# Fitting a minibinder to a bacterial GNAT acetyltransferase

The surface covered by this binder centred on a helix near the start of the target, a bacterial acetyltransferase of the GNAT family. Small alanine and cysteine side chains lay there among larger, mostly polar neighbours. Around them were the loop following that helix, the beginnings of two other helices and the target's C-terminal tail.

Target sequence: MTSPEIQISSDKAKLNIDFIHAELACKYWSIGIPRSIVETAIAHSLCFGVYLNESQIGFARVTSDVATFAYLSDVFILDQYQGQGYAKRLISEIQAHPQLQGLRRWMLMTQDAHSLYTQFGFKALAHPERAMEKNQPNIYQKQ

The starting design was a 69-residue minibinder that met this surface with two helices: NPDPNETPEEKEERKRKEIIELLKDYAPAISYLLKEIATGGKAEAASAKKKLKKILKVVANNIKLILNQ

This is the structural model for those sequences.
């Protein structure tokens, strides 16, 4: 099986915000996210789009000071394009990005993609007792 | 959080504004998905229909919550 050629770009001008919003509003970790929050998050992050024949089919977002720390979030590939190695190529491109070299720490949260990220050196916290969070699950849904 | 001292008139106006902003936030995504349904291949249209249904449920639920404040 030969994968079609994709392009991965960090150029925010290429992002299809309508597509990204539609996808994130349906994802478990961000269900119901308002468009305005998506736009604000994109504005303050490094962002990566995955494109097939100029149509966006994937996305990732990196919150970073580009000096010490990066937090990887909102990674997805459109369902019909999964299973073709595109997420792996996306993470590889992110890890190689010139502004994201020499960082002291990368972090992410994943429910079910551990096998993908371990290929890039991500591991469970060495000292989970030192980690704390203030979590608001379902923040975009009033229940 | 609503102002605990808001008048009934201010409360109604806040609800109206919240609903309008909710609809404005989702209108472009809904329009995008409708275009995918109309112009996409079979798999793309099916995926877009599923997402649209989920988004419309989120929007409807939030409208209900705003109206019941």
């Amino acid at each position: 099986m030969t994968s079609p050629e994709i392009q991965i770009s960090s150029d925010k001008a290429k992002l299809n915000i309508d597509f990204i919003h539609a996808e994130l509003a349906c994802k478990y970790w961000s269900i119901g996210i308002p468009r305005s929050i998506v736009e604000t998050a994109i504005a303050h992050s490094l962002c990566f789009g995955v494109y097939l024949n100029e149509s966006q089919i994937g996305f990732a977002r990196v919150t970073s000071d580009v000096a010490t720390f990066a937090y990887l979030s909102d990674v997805f590939i459109l369902d019909q394009y999964q299973g073709q190695g595109y997420a792996k190529r996306l993470i590889s491109e992110i890890q190689a990005h010139p502004q994201l070299q020499g960082l002291r720490r990368w972090m992410l949260m994943t429910q079910d993609a551990h096998s993908l990220y371990t290929q890039f050196g991500f591991k469970a916290l060495a000292h989970p007792e030192r980690a704390m969070e203030k979590n608001q699950p379902n923040i975009y849904q009033k229940q | 959080n609503p102002d605990p001292n808001e008048t009934p008139e201010e409360k109604e106006e806040r609800k109206r504004k919240e609903i309008i902003e909710l609809l404005k936030d989702y209108a472009p995504a809904i329009s995008y998905l409708l275009k995918e349904i109309a112009t996409g291949g079979k798999a793309e249209a099916a995926s877009a229909k599923k997402k649209l249904k989920k988004i419309l449920k989120v929007v409807a639920n939030n409208i209900k919550l705003i109206l019941n404040q």

All structures here were computed, and every effect on binding was a prediction drawn from a model's assessment of the interface rather than a measurement. Each trial edited the parent, meaning the best binder design up to that point, and was compared with it.

## The target's central helix and the loop beyond it

The first trial put histidine in place of Asp25, a residue in the binder's first helix that rested against the target's Pro34 and Arg35. The variant ranked worse. It could not be placed reliably on the target, so there were no new contacts to inspect. A short, negative side chain may suit the neighbourhood of that arginine better than a mostly neutral ring.

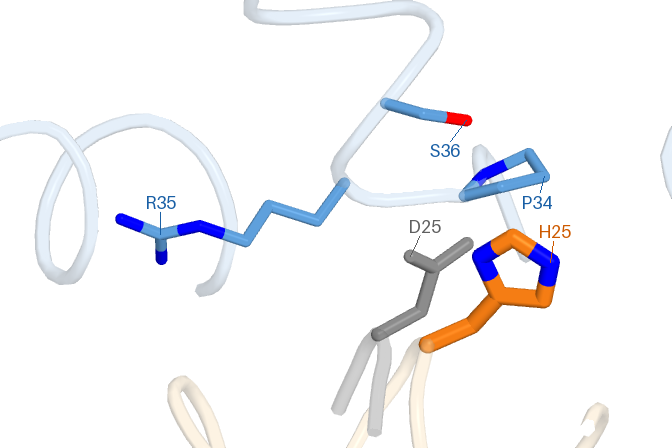
Histidine (orange) in place of the binder's Asp25 (gray), with target residues Pro34, Arg35 and Ser36 in blue. The close-ups each come from a single predicted structure, whose polar contacts are dashed; only those that persist from model to model count as bonds in the text.

In the binder's second helix, Lys51 formed a salt bridge with the target's Glu23. With histidine in place of Lys51, the design ranked about the same, and the parent was retained. The histidine hydrogen-bonded to Glu23 and to the backbone of target Ala22, which perhaps offset the loss of the charge pair and of some packing elsewhere.

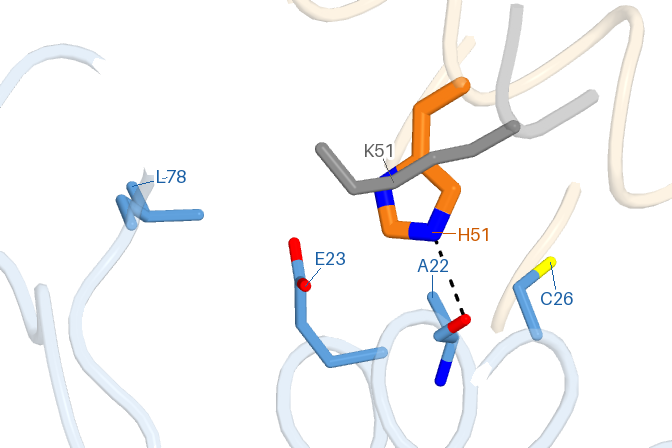
Histidine in place of Lys51, beside target Ala22, Glu23, Cys26 and Leu78.

Next came phenylalanine in place of Tyr26, in the first helix. The tyrosine lay against the target's His21 and Ala25 and hydrogen-bonded to the backbone of its Gly32. This design ranked better and became the parent. The new ring touched His21 and Gly32, while the binder's Asp25 gained a hydrogen bond to the backbone of target Ser36. Without a hydroxyl to position, the ring may have settled more comfortably against the loop.

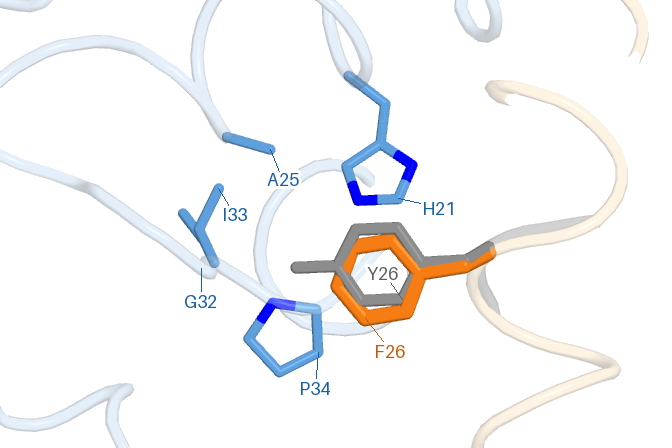
Phenylalanine in place of Tyr26, near target His21, Ala25 and Gly32.

Leucine in place of Ile55 reshaped a second-helix side chain that touched the target's Ala22, Ala25 and Cys26. The result ranked far better and was carried forward. Leucine itself kept only the Cys26 contact, but elsewhere binder Phe26 reached target Ala25, binder Ser47 hydrogen-bonded to target Gln80, and binder Glu18 formed a salt bridge with target Lys142. Some other packing was lost. Leucine branches farther from the backbone than isoleucine and favors helices more, so it may have improved how the whole binder sat.

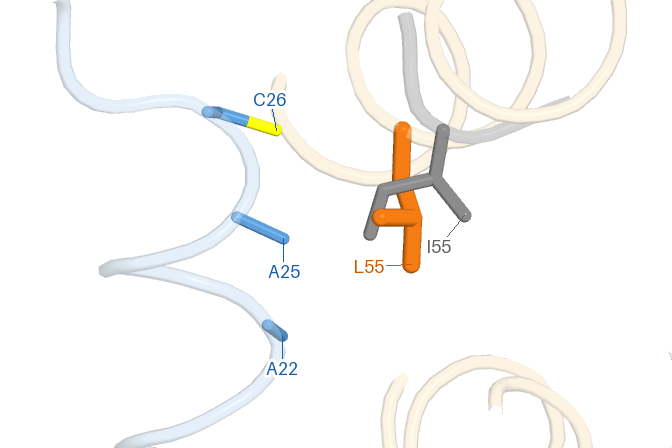
Leucine in place of Ile55, with target Ala22, Ala25 and Cys26.

## The target's tail and the binder's first helix

One trial combined aspartate in place of Glu18, arginine in place of Lys50 and tyrosine in place of Asn62. The glutamate paired with target Lys142, the lysine grazed target Asp79, and the asparagine brushed the target's Gly32 and tail. Together the edits ranked far worse. Asp18 had no lasting contact and Arg50 remained marginal, while Tyr62 hydrogen-bonded to the backbones of target Gly32 and Tyr140. The binder's Phe26 lost its hold on target Ala25 and Gly32. The bulky tyrosine may have displaced it, although no single edit could be blamed.

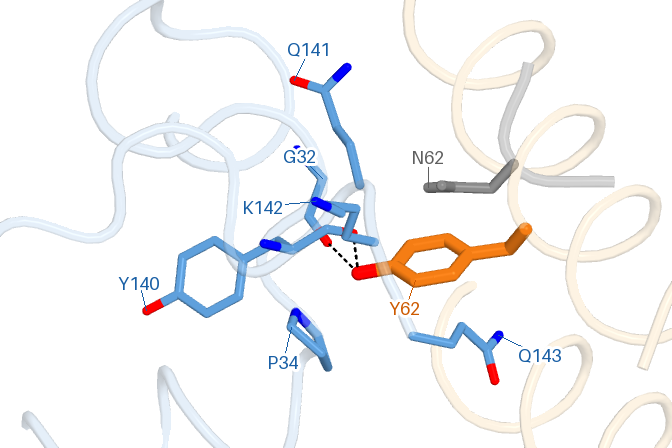
Tyrosine in place of Asn62, near target Gly32 and the tail from Tyr140 to Gln143.

The binder's Leu33, in the first helix, leaned on target Ala22. Isoleucine in place of Leu33 ranked worse. It still touched that alanine, and the salt bridge from binder Glu18 disappeared. These contacts offered no clear explanation, though branching next to the backbone may have suited this helix less well.

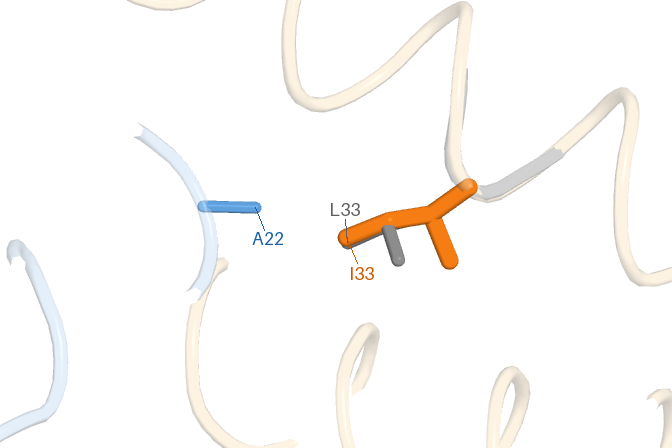
Isoleucine in place of Leu33, next to target Ala22.

The following variant had asparagine in place of Asp25, arginine in place of Lys51 and tyrosine in place of Leu65. On the target, the aspartate touched Pro34 and Arg35 and hydrogen-bonded to the latter's backbone, the lysine met Glu23 and Cys26, and the leucine lay along Gln141 and Lys142. The ranking hardly moved, so the parent stayed. Asn25 preserved the backbone bond, Arg51 paired with target Glu23, and Tyr65 remained on the tail. This suggested that position 25 could do without a negative charge. Binder Glu18 again lost its salt bridge, so that pairing was probably dispensable too.

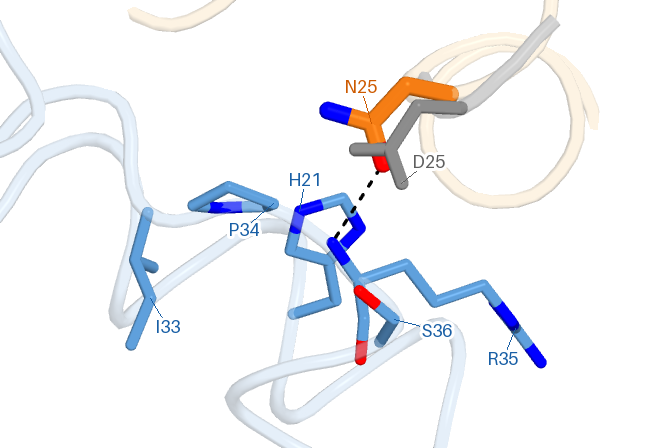
Asparagine in place of Asp25, near target Pro34, Arg35 and Ser36.

Methionine in place of Asp25 was then joined by methionine in place of Pro28 and tyrosine in place of Asn62. The aspartate and proline both lay against target Arg35, and the asparagine skimmed the target's Gly32 and tail. This combination ranked far worse, and no dependable arrangement of the complex emerged. Methionine cannot reproduce aspartate's hydrogen bonding, which was one plausible cause, but either companion edit could have contributed.

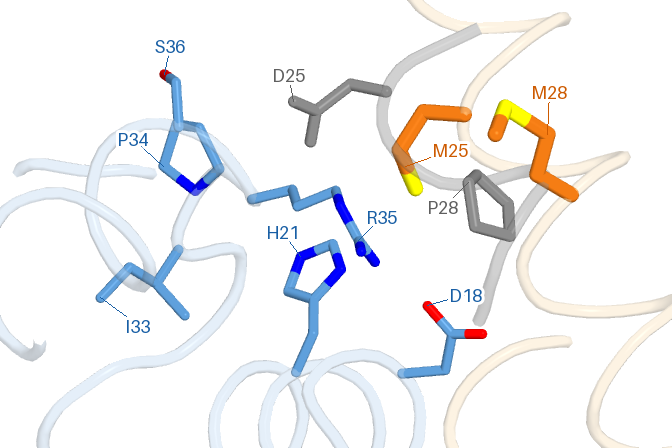
Methionines in place of Asp25 and Pro28, overlaid on the parent's pose near target His21, Pro34 and Arg35.

Another trial used glutamate in place of Asp25, tryptophan in place of Ala29 and histidine in place of Asn61. The original residues respectively held the target's Pro34 and Arg35, sat against its Ala22, and just reached its Gln141. The design ranked far worse, and its position on the target was uncertain. Tryptophan may have been too large for the alanine's space, or glutamate too long to keep the backbone hydrogen bond.

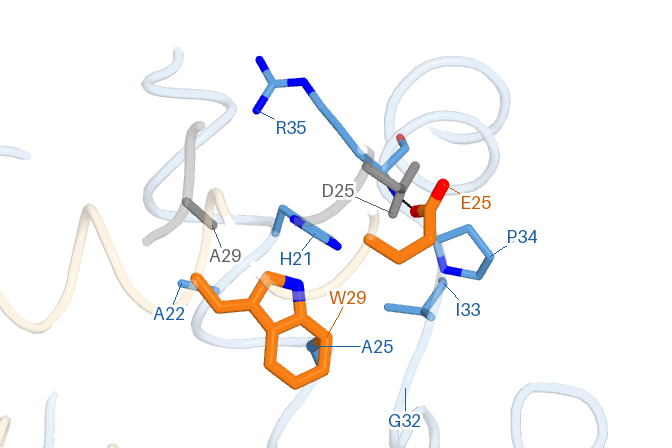
Glutamate in place of Asp25 and tryptophan in place of Ala29, with target His21, Ala22, Pro34 and Arg35.

## Along the binder's second helix

Alanine in place of Gly40 came with threonine in place of Lys51 and asparagine in place of Leu65. The glycine, in the binder's connecting loop, had no regular partner on the target. The lysine paired with target Glu23 but also lay near the like-charged target Lys27, and the leucine rested on the tail. The variant ranked level with the parent and was set aside. Ala40 made no stable contact, Thr51 hydrogen-bonded to target Glu23, and Asn65 bonded to the backbone of target Lys142. The new polar contacts seemed a roughly even exchange for the old interactions.

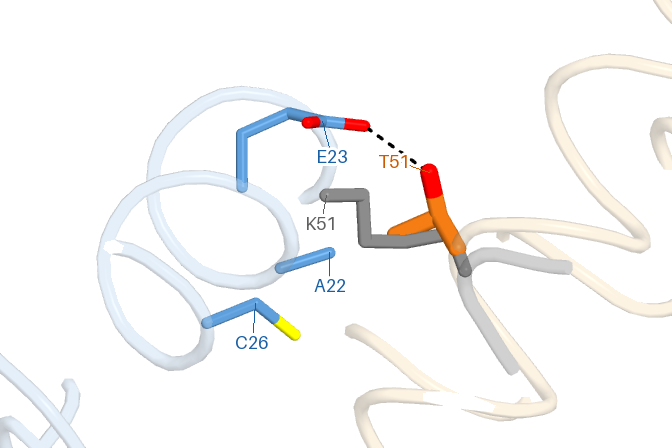
Threonine in place of Lys51, beside target Ala22, Glu23 and Cys26.

The next edits were asparagine in place of Phe26, phenylalanine in place of Leu55 and alanine in place of Val58. On the target, the original ring covered His21, Ala25 and Gly32, the leucine touched Cys26, and the valine touched Ile31. This version ranked far worse. Phe55 spread over target His21, Ala22 and Ala25, but Asn26 and Ala58 scarcely reached the surface. Enlarging one hydrophobic side chain apparently could not make up for shrinking the others, and it may have disturbed the fit itself.

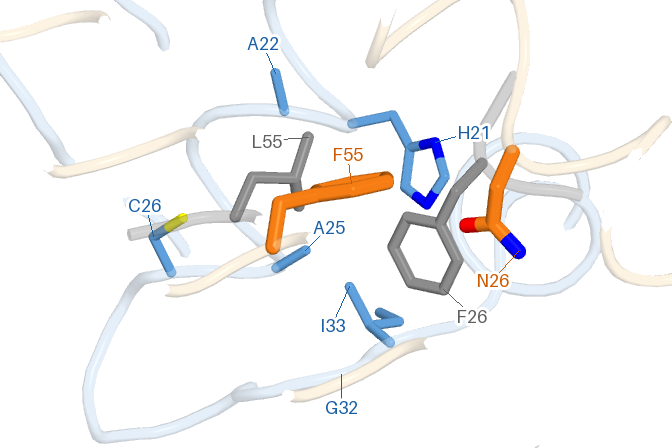
Phenylalanine in place of Leu55 and asparagine in place of Phe26, with target His21, Ala22, Ala25, Cys26 and Gly32.

Threonine in place of Lys51 was also tried alone, removing the lysine that touched target Cys26 and paired with target Glu23. It ranked about the same and was not adopted. Threonine lay against the target's Ala22 and hydrogen-bonded to its Glu23, while binder Lys50 gained a salt bridge with target Asp79. A neutral hydrogen-bond donor at position 51 appeared to serve about as well as a positive charge.

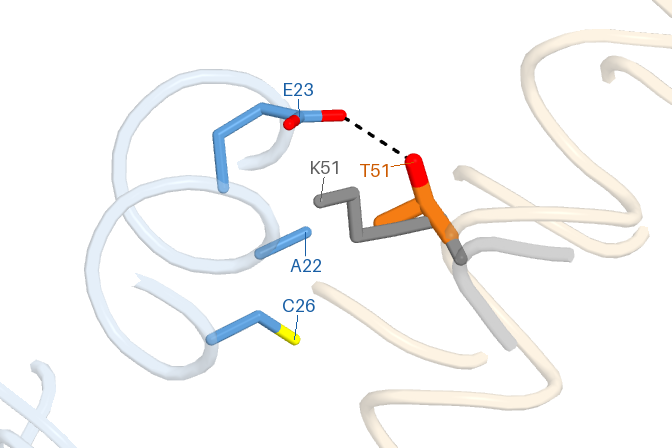
Threonine in place of Lys51, shown with the target's Ala22, Glu23 and Cys26.

A further trial brought together alanine in place of Glu13, leucine in place of Glu44 and threonine in place of Lys51. Glu13, in the binder's first helix, had no persistent target contact. In the second, Glu44 hydrogen-bonded to target Tyr81 and Lys51 paired with target Glu23. The design ranked better, and all three edits passed into the new parent. Leu44 nestled against target Tyr81, and Thr51 repeated its earlier contacts. Since threonine alone had made little difference, the gain probably involved the other edits. Leucine against an aromatic ring was a plausible source, but its effect was not separated from that of Ala13.

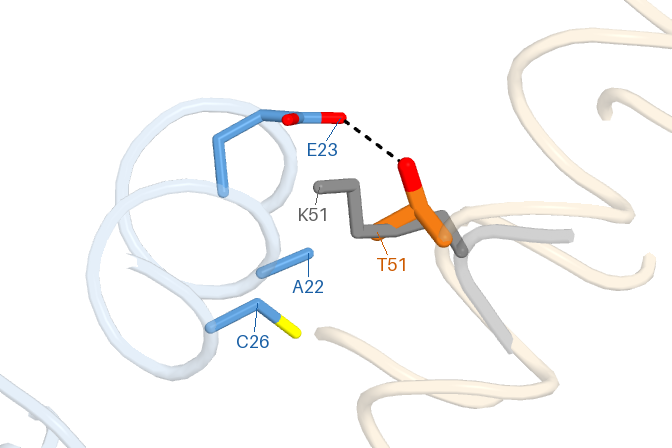
Threonine in place of Lys51, with target Ala22, Glu23 and Cys26 nearby.

The binder's Lys54 rested on target Cys26. Phenylalanine in place of Lys54 left the ranking essentially unchanged, and the lysine stayed. The ring touched the same cysteine, while binder Ser47 lost its hydrogen bond to target Gln80. The hydrocarbon stretch of lysine may already have supplied the packing this spot could use.

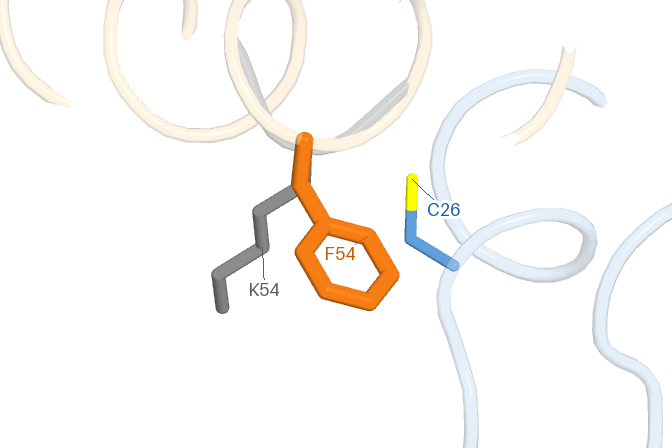
Phenylalanine in place of Lys54, beside target Cys26.

## From the central patch to the tail

Methionine in place of Asp25, glutamine in place of Phe26 and tryptophan in place of Thr51 altered both binder helices. On the target, the aspartate engaged Pro34 and Arg35, the phenylalanine covered His21, Ala25 and Gly32, and the threonine met Ala22 and Glu23. The variant ranked far worse and gave no trustworthy placement. Lost hydrogen bonding, a missing ring and added bulk were all possible causes that this trial could not tell apart.

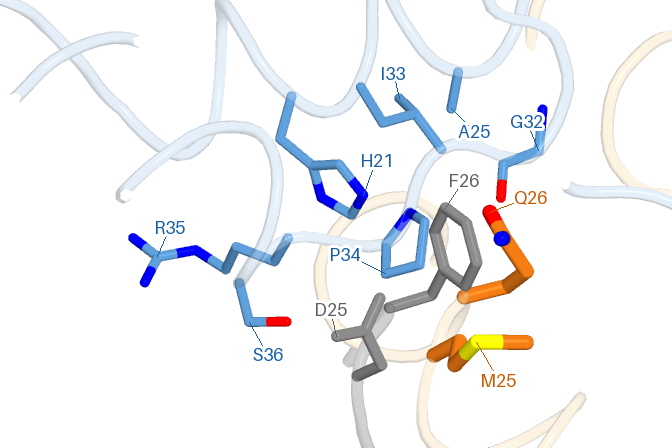
Methionine in place of Asp25 and glutamine in place of Phe26, near target His21, Ala25, Gly32, Pro34 and Arg35.

Then came lysine in place of Ser31, glutamine in place of Asn61 and glutamine in place of Asn62. The serine had no consistent target partner, Asn61 grazed target Gln141, and Asn62 in this parent hydrogen-bonded to the backbone of target Lys142. The design ranked on a par with the parent and was not kept. Lys31 and Gln61 made no lasting contacts, whereas Gln62 touched the target's Gln141 and bonded to the backbones of its Tyr140 and Lys142. Chain ends are often mobile, which might explain why the extra contact brought so little.

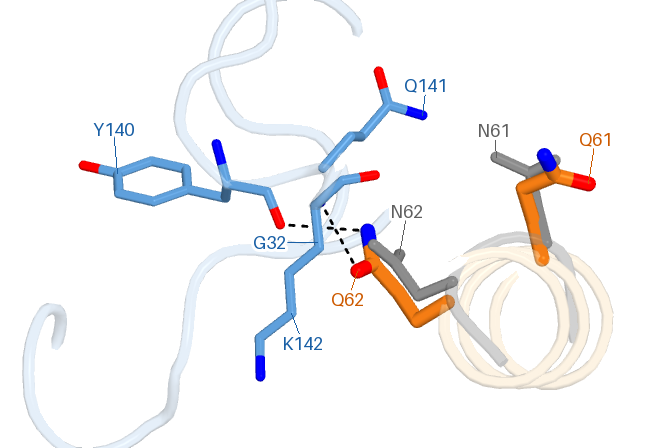
Glutamines in place of Asn61 and Asn62, with target Gly32, Tyr140, Gln141 and Lys142.

Aspartate in place of Leu55 changed a residue that by now touched target Ala22 and Cys26. This single edit ranked far worse, leaving the binder without a well-defined position. A likely reason was the cost of stripping water from a charged group beside a nonpolar patch.

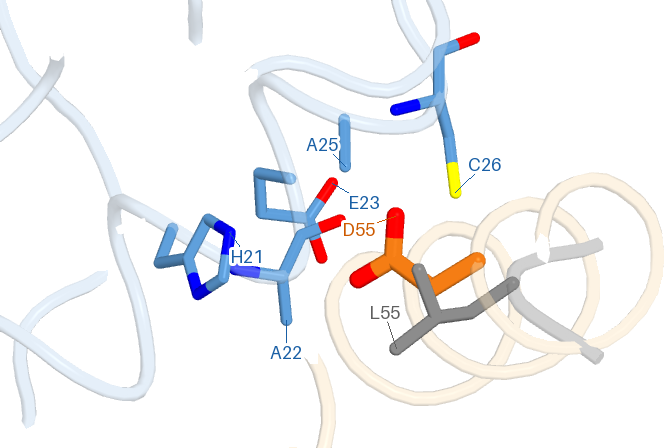
Aspartate in place of Leu55, overlaid on the parent's pose near target Ala22, Glu23, Ala25 and Cys26.

Arginine in place of Lys49 was combined with glutamine in place of Asn62 and asparagine in place of Leu65. The lysine had no stable target contact, the asparagine bonded to the backbone of target Lys142, and the leucine lay along target Gln141 to Gln143. The variant ranked much like the parent, which was retained. Arg49 found no regular partner, while Gln62 and Asn65 hydrogen-bonded to the backbones of target Tyr140 and Lys142, respectively. The tail seemed to accept polar and nonpolar partners about equally.

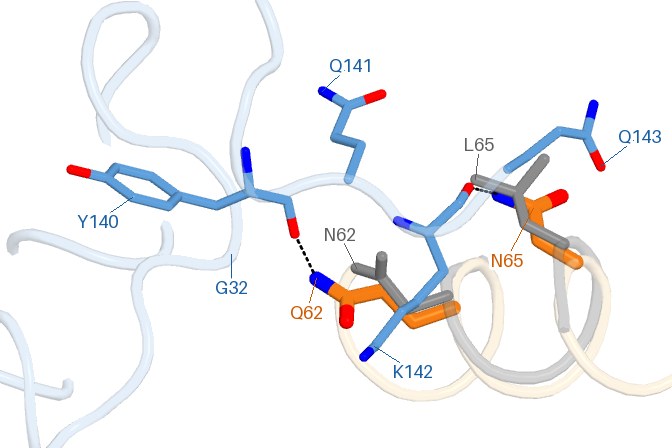
Glutamine in place of Asn62 and asparagine in place of Leu65, beside the target's tail from Tyr140 to Gln143.

## The interface as a whole

The best design overall carried alanine in place of Glu13, phenylalanine in place of Tyr26, leucine in place of Glu44, threonine in place of Lys51 and leucine in place of Ile55. It ranked far better than the start, and its interface was predicted with confidence.

Final sequence: NPDPNETPEEKEARKRKEIIELLKDFAPAISYLLKEIATGGKALAASAKKTLKKLLKVVANNIKLILNQ

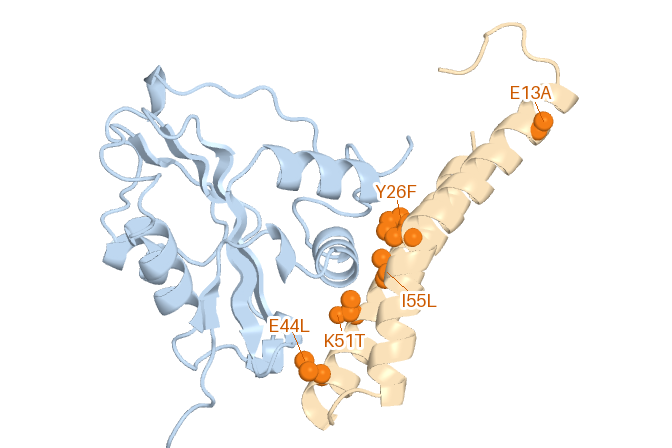
The final complex, with the target in pale blue, the binder in pale orange and side chains that differ from the start as orange spheres.

The predictions favored a well-shaped hydrophobic centre. Leucine at binder position 55 covered the target's Ala22 and Cys26, and phenylalanine at 26 covered its His21, Ala25 and Gly32, with each choice supported by a single-edit trial. Around them, binder Ala29 and Leu33 met target Ala22, binder Val58 met target Ile31, and binder Tyr32, which was never varied, met target Asp18 and Phe19.

Toward the edges, they favored a short hydrogen-bonding side chain at binder position 25, aspartate or apparently asparagine, for the backbone of target Arg35. Position 51 accepted lysine, arginine, histidine or threonine as a partner for target Glu23. Leucine at 44 against target Tyr81 belonged to a favorable combination, while the changes tried at 54 and 65 came with little shift in ranking.

The clearest things to avoid in these predictions were aspartate at binder position 55, histidine at 25, and isoleucine where leucine could sit at 33 or 55. Combinations also fared poorly when they included a longer side chain at 25, a polar amide at 26, tryptophan at 29 or 51, or tyrosine at 62, though none of those edits was tested alone.